The target is a bacterial cyclophilin-like domain-containing protein.

Target sequence: MKINIRVRNEVVTATLIDSKTTQDFISLLPLTLTLEDHANTEKVSDLPRRLSTEDAPSGSDPAVGDIAYYAPWGNLAMYYNDFGYSNGLVILGKIDGDIEALNVPGSVEVTIELRSQ

Starting binder sequence: MNILSVTVEAVEDWFNVEVLFTVDGKPYLLWMAFNKKPVFIGEDAKTVPTIKNLKTGEERKIIITFKELPEEIRKAVYKELAKAVAEELERLNQ

The predicted pose of the binder on its target:
């Protein structure tokens, strides 16, 4: 399952895993979000509602390029640095290729949409 | 260190915990989250608290288990978390 992430004049794609949490995320698309830096590791934004974590693991170890949902705060996160295991983090997918379009200083607006085959 | 407050918010499957404290008069904010299932905090429960220096605005994540937190913080968190657990159990019995 693929999505488009539009950032200014660029579009990057990401590949989502197949899970109930990801299906719930897809049901919110298209979304326009303002992403903010958190702890110099990820870009984050609240989502309009919380996602189902019924089938999710209790936590995850994110990698650079990962797209994740942080259940305790109900936000979306896109990682540009590794850090380590995070309780309550549910991996949704991974950005295809280079993340430099998203790794800009300060807040950045993105539009996320489901990509047709 | 001087602990000024501990706040626990119950949200879905999580207890969200915030600790406001000072070290040598400098204020810090610590965030962490605990899964309600299991209800108890295990010694080996891993958490990735975020600590923020409120004077400078710097923040960073820490990979830590609950038992590795300073004792003063652990005691204060446990006290407030026990209250939050009791309140949650009362809600579920209604």
């Amino acid at each position: 399952m693929k999505i488009n992430i539009r950032v200014r004049n660029e579009v990057v794609t990401a590949t989502l895993i197949d899970s109930k949490t990801t299906q719930d995320f897809i049901s919110l698309l298209p979304l326009t979000l303002t992403l903010e830096d958190h702890a110099n590791t990820e870009k984050v934004s609240d989502l309009p509602r919380r996602l189902s974590t019924e089938d999710a693991p209790s936590g995850s170890d994110p990698a650079v390029g990962d797209i994740a949902y942080y259940a305790p705060w109900g936000n979306l996160a896109m990682y540009y640095n590794d850090f380590g295991y995070s309780n309550g983090l549910v991996i949704l997918g991974k950005i295809d290729g280079d993340i430099e379009a998203l790794n800009v200083p300060g807040s950045v607006e993105v539009t996320i949409e489901l990509r047709s085959q | 260190m001087n602990i000024l407050s501990v706040t626990v918010e119950a949200v879905e499957d999580w207890f969200n915990v915030e600790v406001l404290f000072t070290v040598d008069g400098k204020p810090y904010l610590l965030w962490m989250a605990f899964n309600k299932k299991p209800v108890f905090i295990g010694e080996d429960a891993k958490t990735v608290p975020t600590i923020k220096n409120l004077k400078t605005g710097e923040e960073r994540k820490i990979i830590i288990t609950f038992k590795e937190l300073p004792e003063e913080i652990r005691k204060a968190v446990y006290k407030e978390l026990a209250k939050a657990v009791a309140e949650e159990l009362e809600r579920l019995n209604q």

Every structure and binding effect described here is a computed prediction, and none has been measured in an experiment.

## Candidate 1: W14Y

We begin on the binder's second strand with W14Y, and the predicted effect is negative. The original tryptophan lies against the target's A71, P72, N87 and G88, whereas the tyrosine version cannot be placed on the target with confidence. Perhaps it takes the broad double ring to span those loops. The starting design remains our incumbent, the best so far.

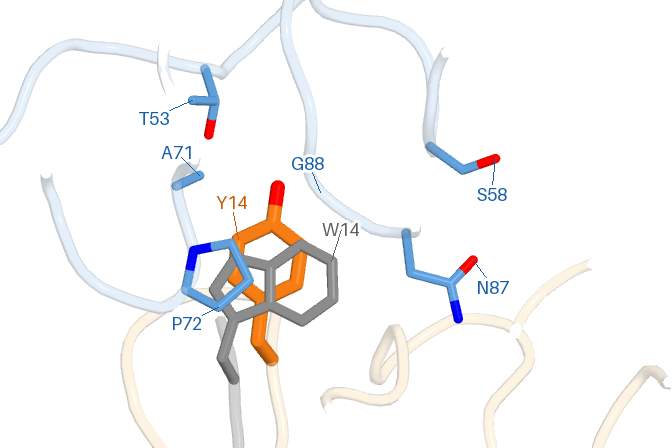
W14Y is shown with target T53, S58, A71, P72, N87 and G88, with the old side chain gray, the new one orange and the target's residues blue. Throughout, dashed lines are the polar contacts of just the one model drawn; the text follows the consensus of the predictions, so the two can differ.

## Candidate 2: W31K, P38E, K75E

Next come W31K on the third strand, P38E on the first helix and K75E on the second helix. Predicted binding is improved. Lysine 31 rests against target W73, as the tryptophan did. The new E38 grazes target N87, and position 75 has no lasting contact before or after. Elsewhere, binder E12 gains a salt bridge to target R50. We cannot divide the credit among swaps made together, and all three enter the incumbent.

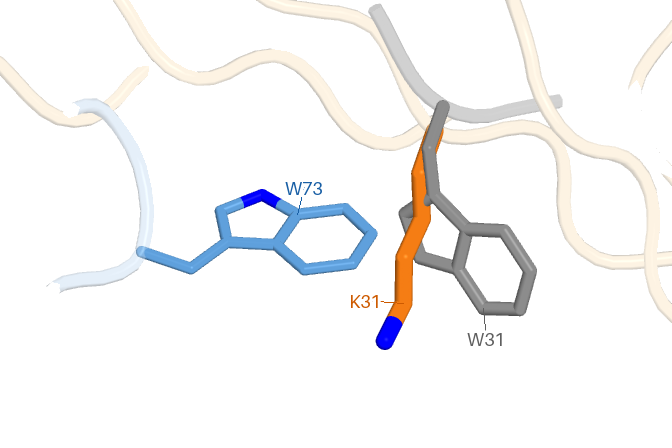
W31K is shown beside target W73.

## Candidate 3: K46S

The loop swap K46S gives a poorer predicted binder. A backbone hydrogen bond links K46 to target N87, which serine only brushes. Neighbouring binder T47 picks up a hydrogen bond to target Y70 and settles against it and N87, but the E12 salt bridge to target R50 disappears. The gains apparently fail to cover the losses, so K46 stays.

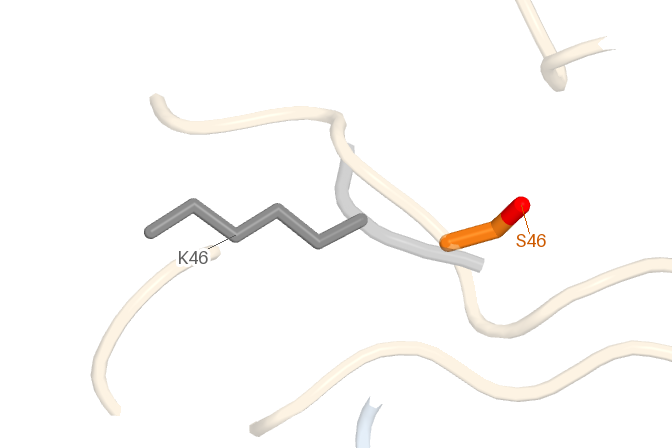
K46S is shown with the old binder laid onto the new pose, and no target residue is near enough to draw.

## Candidate 4: K46Q

At the same position, K46Q leaves predicted binding essentially unchanged. Glutamine preserves the backbone hydrogen bond to target N87. Taken with serine, this suggests that the charge is dispensable, while a longer side chain may help the loop hold its shape. The incumbent keeps its lysine.

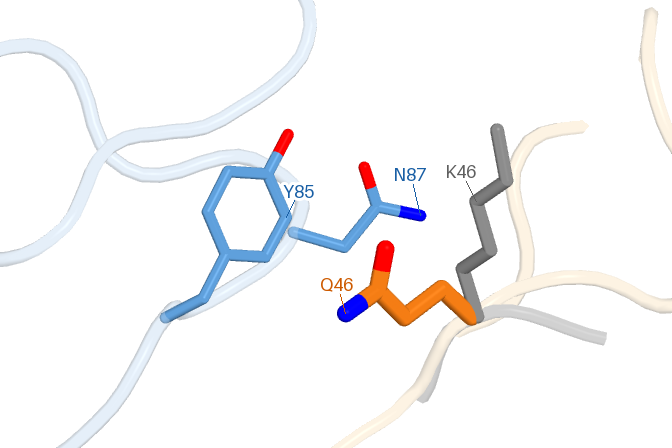
K46Q appears with target Y85 and N87.

## Candidate 5: D13L

With D13L, in the loop between the first two strands, predicted affinity is about the same. Aspartate and leucine both just skim target T53, so the charge seems to contribute little. Binder I63 also slips off target F83, at no evident net cost. We do not carry this swap forward.

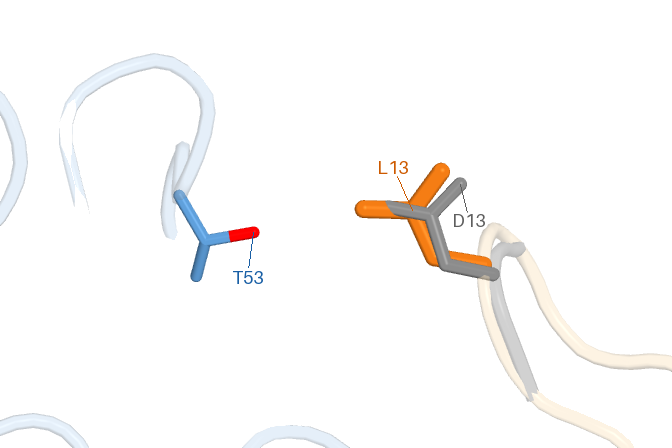
D13L is drawn next to target T53.

## Candidate 6: N16W

Now take N16W, on the second strand. The modelled interaction gets much weaker. Asparagine sits against target P72 and hydrogen-bonds to its backbone. With tryptophan, no reliable bound arrangement emerges. A reasonable inference is that the large ring crowds a spot suited to a small amide and cannot reproduce its bond. N16 stays.

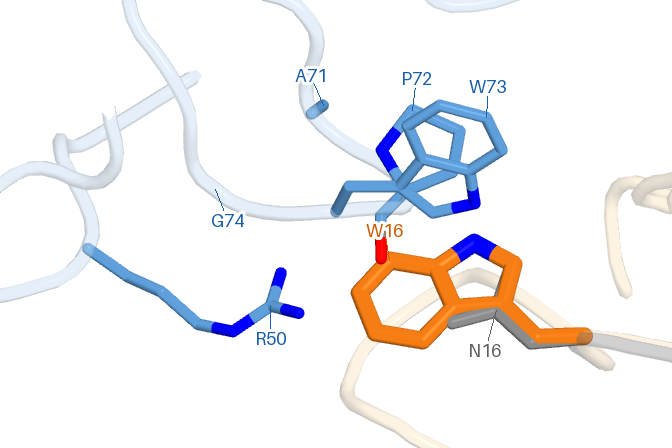
The N16W variant is laid onto the earlier design's pose, with target R50, A71, P72, W73 and G74.

## Candidate 7: D13P

Returning to position 13, D13P has a strongly negative predicted effect. The light touch on target T53 goes, binder E12 loses both its packing and its salt bridge with target R50, and binder K46 loses its backbone bond to target N87. Since leucine is tolerated here, the likely trouble is proline's restricted backbone, which could distort the loop carrying E12. We keep D13.

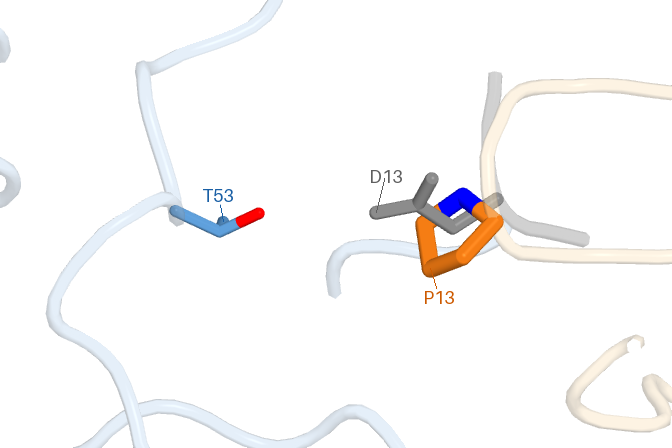
D13P is shown with target T53.

## Candidate 8: K31R, E38W, I63V

Combine K31R, E38W and the loop swap I63V, and predicted affinity is lower. Arginine still meets target W73 and valine still meets target F83, but position 38 gives up its faint contact with target N87. The K46 backbone bond to N87 also goes, while binder N16 and A33 gain contact with W73. Loosening around N87 may matter, though no single swap can be blamed. None is adopted.

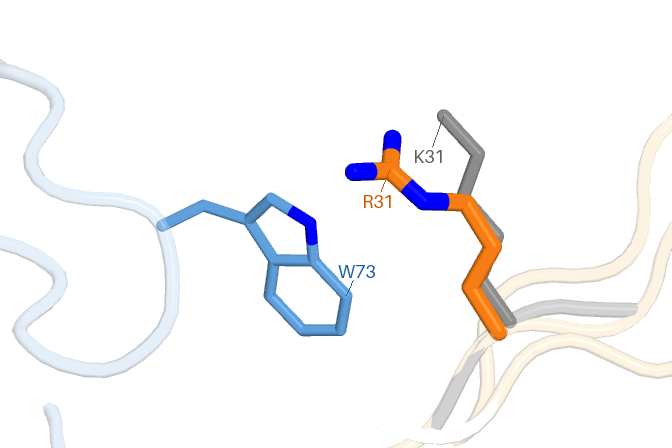
K31R appears beside target W73.

## Candidate 9: I63F

Predicted binding is effectively unchanged by I63F. Phenylalanine leans on target F83, just as isoleucine does. Either hydrophobic side chain seems able to cover that ring, with no apparent bonus for an aromatic partner. The incumbent retains isoleucine.

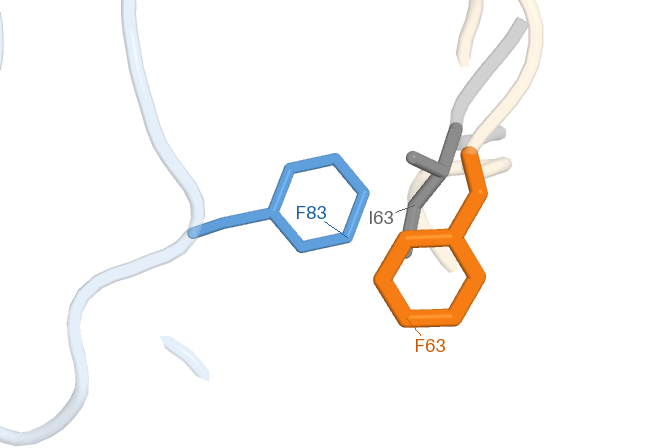
I63F is drawn with target F83.

## Candidate 10: R60F

On the fifth strand, R60F makes a better predicted binder. Position 60 itself only grazes target A39, before and after, and the gains appear around it. Binder T50 adds a hydrogen bond to target H38, binder E59 adds one to the backbone of target A39, and binder K61 comes against target T41. Phenylalanine is well suited to strands and may help seat this part of the sheet. F60 joins the incumbent.

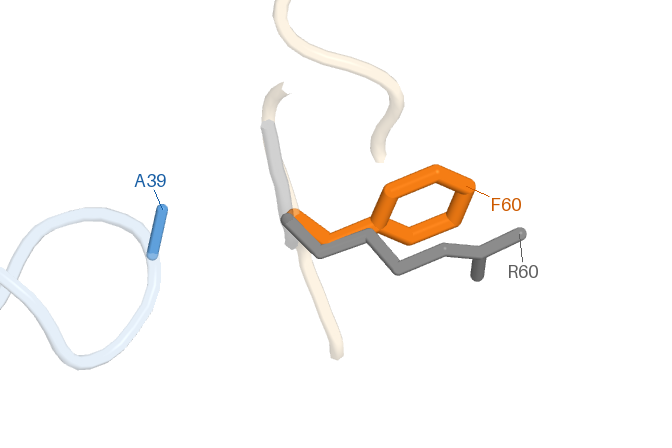
R60F is shown near target A39.

## Candidate 11: K31N

After K31N, predicted binding is sharply reduced. Asparagine still touches target W73, and binder K61 loses its contact with target T41, which hardly explains so large a drop. Possibly lysine's long hydrocarbon stem covers the tryptophan ring better than a short polar amide can. K31 stays.

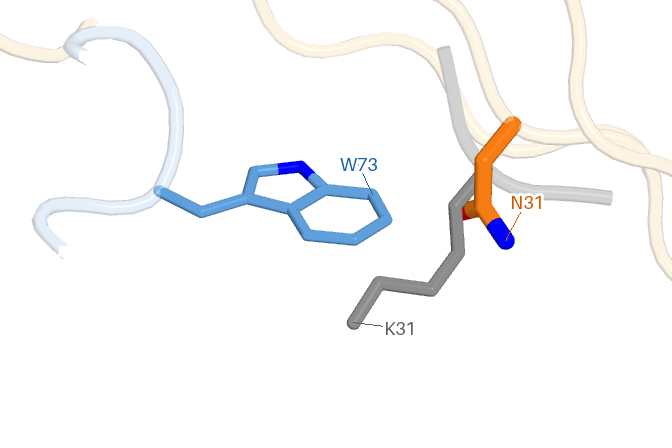
K31N is pictured with target W73.

## Candidate 12: K61R

With K61R, on the fifth strand, the modelled interaction gets weaker. Lysine lies against target H38, A39, T41 and F83 and forms a salt bridge with target E42. Arginine keeps that bridge and the A39 and F83 contacts, and hydrogen-bonds to T41. However, it leaves H38, and binder V48 comes away from target S86. Charge alone seems insufficient, and the slimmer lysine, which we keep, probably fits better.

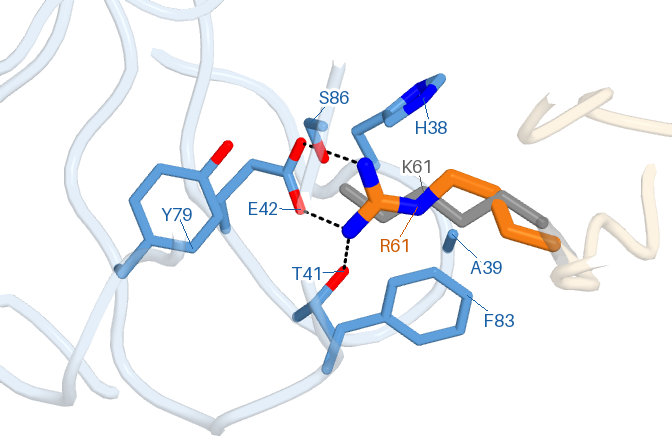
K61R is shown among target H38, A39, T41, E42, Y79, F83 and S86.

## Candidate 13: I63Y

Back at position 63, I63Y lowers predicted affinity. In the current incumbent, isoleucine contacts target F83 and G84, while tyrosine trades G84 for Y85. Phenylalanine was tolerated, so the hydroxyl may be the difficulty, although that comparison used an earlier incumbent. Isoleucine remains.

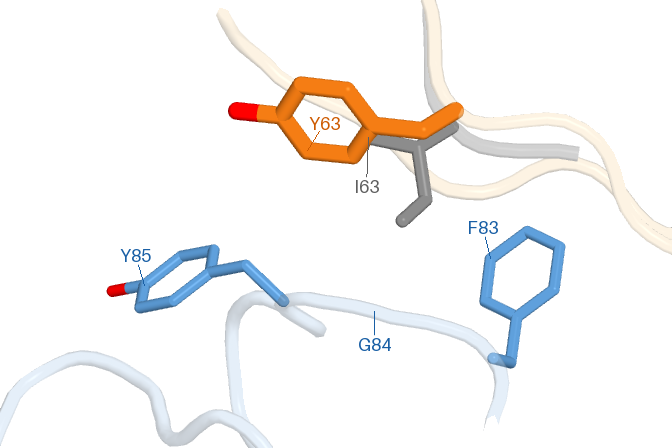
I63Y appears with target F83, G84 and Y85.

## Candidate 14: N35Y

For N35Y, on the third strand, the predicted effect is negative. Asparagine lightly touches target N87, whereas tyrosine rests on target S58. That exchange does not clearly explain the result, but it shows that a new contact need not help. We keep N35.

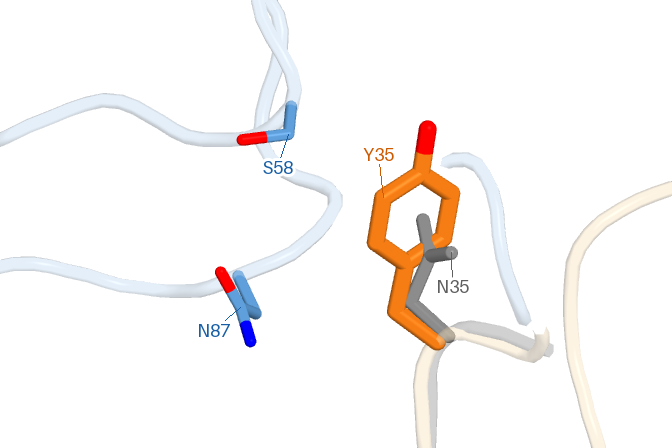
N35Y is drawn with target S58 and N87.

## Candidate 15: V23E, K26Y, F60K

The strand swaps V23E, K26Y and F60K together yield a poorer predicted binder. Positions 23 and 26 make no persistent contact in either version, and position 60 still skims target A39. Yet the hydrogen bonds that arrived with F60, from binder T50 to target H38 and from binder E59 to the target's A39 backbone, vanish. This fits a supporting role for phenylalanine, although the other swaps may contribute. The incumbent stands.

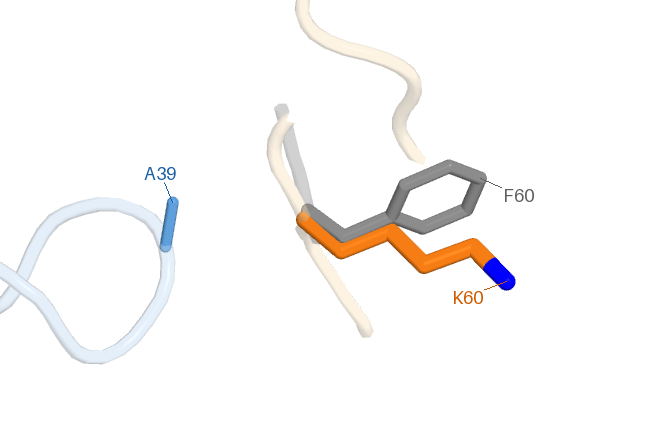
F60K is shown beside target A39.

## Candidate 16: N16E, K61G, I63A

When N16E, K61G and I63A come together, predicted affinity is far lower. In the incumbent, N16 bonds to the target's P72 backbone, K61 pairs with target E42, and I63 covers target F83 and G84. The variant has no dependable placement. Glutamate cannot donate a hydrogen bond as asparagine can, and glycine and alanine offer little packing surface, so any of these swaps could be responsible. All are dropped.

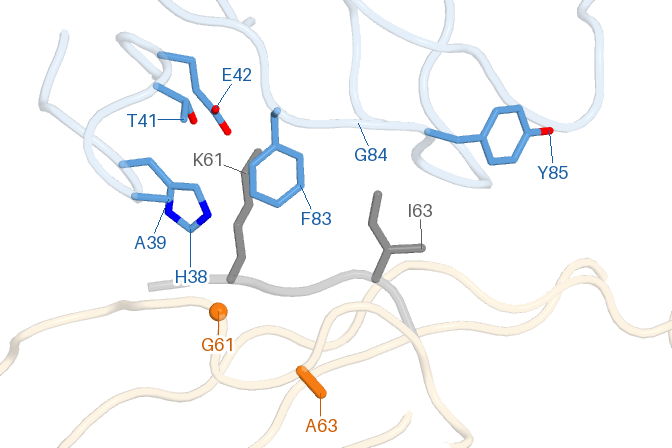
K61G and I63A are shown with target H38, A39, T41, E42, F83, G84 and Y85.

## Candidate 17: F21L

With F21L, on the second strand, the modelled interaction gets stronger. Neither residue is in sustained contact with the target, so the contacts offer no explanation. Leucine might sit more comfortably within the binder's own fold, but that is conjecture. L21 enters the incumbent.

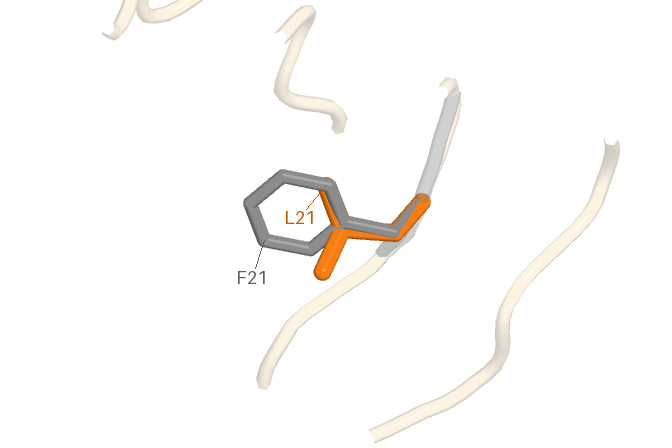
F21L is shown with no target residue close enough to draw.

## Candidate 18: F66L

The same exchange in a loop, F66L, reduces predicted binding. Again, neither side chain engages the target, and the cause is unclear. The value of replacing phenylalanine with leucine apparently depends on its surroundings in the binder. F66 stays.

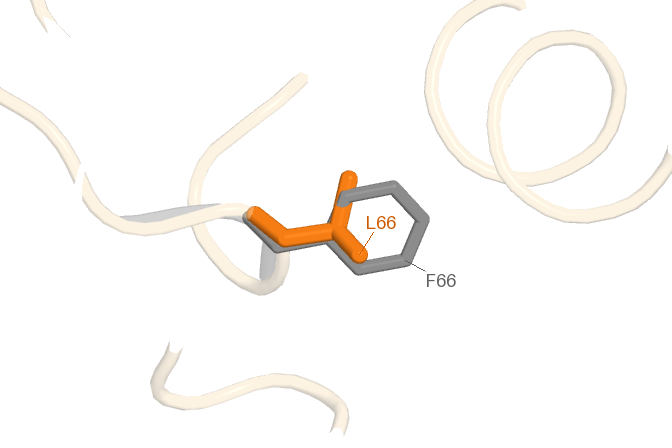
F66L appears with no target residue in drawing range.

## Candidate 19: A84K, R91F, L92E

On the second helix, A84K, R91F and L92E have a negative predicted effect. None of these positions holds a contact with the target, before or after. Rearranging charged and hydrophobic side chains could disturb how the helix packs, but the contacts cannot tell us. We keep the incumbent.

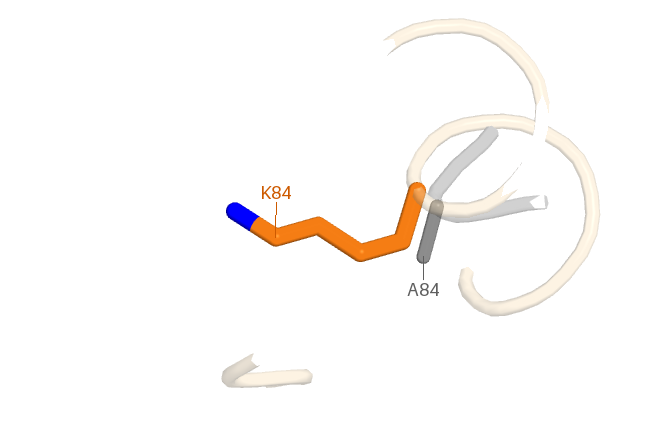
A84K is shown without target residues, since none is near enough.

## The resulting design

The best design overall is candidate 17, carrying F21L, W31K, P38E, R60F and K75E. It is a far better predicted binder than the starting design, and its interface is modelled with confidence.

Final binder sequence: MNILSVTVEAVEDWFNVEVLLTVDGKPYLLKMAFNKKEVFIGEDAKTVPTIKNLKTGEEFKIIITFKELPEEIREAVYKELAKAVAEELERLNQ

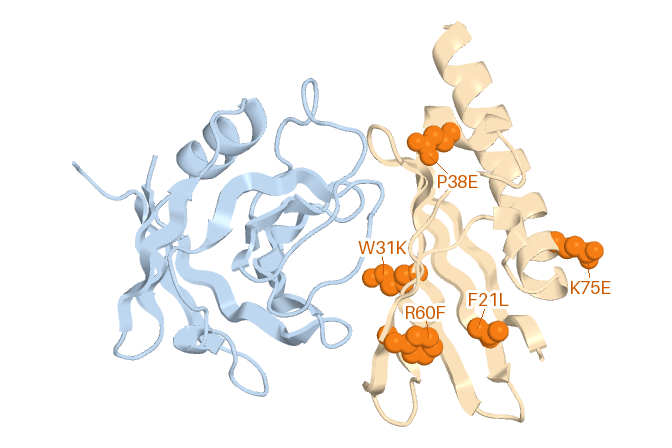
The whole final complex is shown with the target pale blue, the binder pale orange and the side chains that differ from the start as orange spheres.

So what does this target want? Around its P72 loop, the predictions favor a broad aromatic ring at binder position 14 and a small hydrogen-bonding amide at 16, with A33 alongside. Against target W73 they favor a long side chain at 31, such as lysine. Binder V11 and the acidic E12 meet target R50, and binder E38 hydrogen-bonds to target N87 in the final model.

Along the target's H38 to E42 stretch, the predictions favor hydrogen-bonding partners at binder T50 and E59, and lysine at 61 for both fit and charge. Hydrophobic binder residues V48 and I63 cover target F83. Phenylalanine at 60 and leucine at 21 also help in the models, apparently indirectly.

The predictions argue most strongly against proline at binder position 13, tryptophan at 16 and asparagine at 31. They also disfavor tyrosine at 14, 35 or 63, serine at 46, arginine at 61 and leucine at 66. Even a swap that preserves charge, or makes no contact with the target, can weaken predicted binding.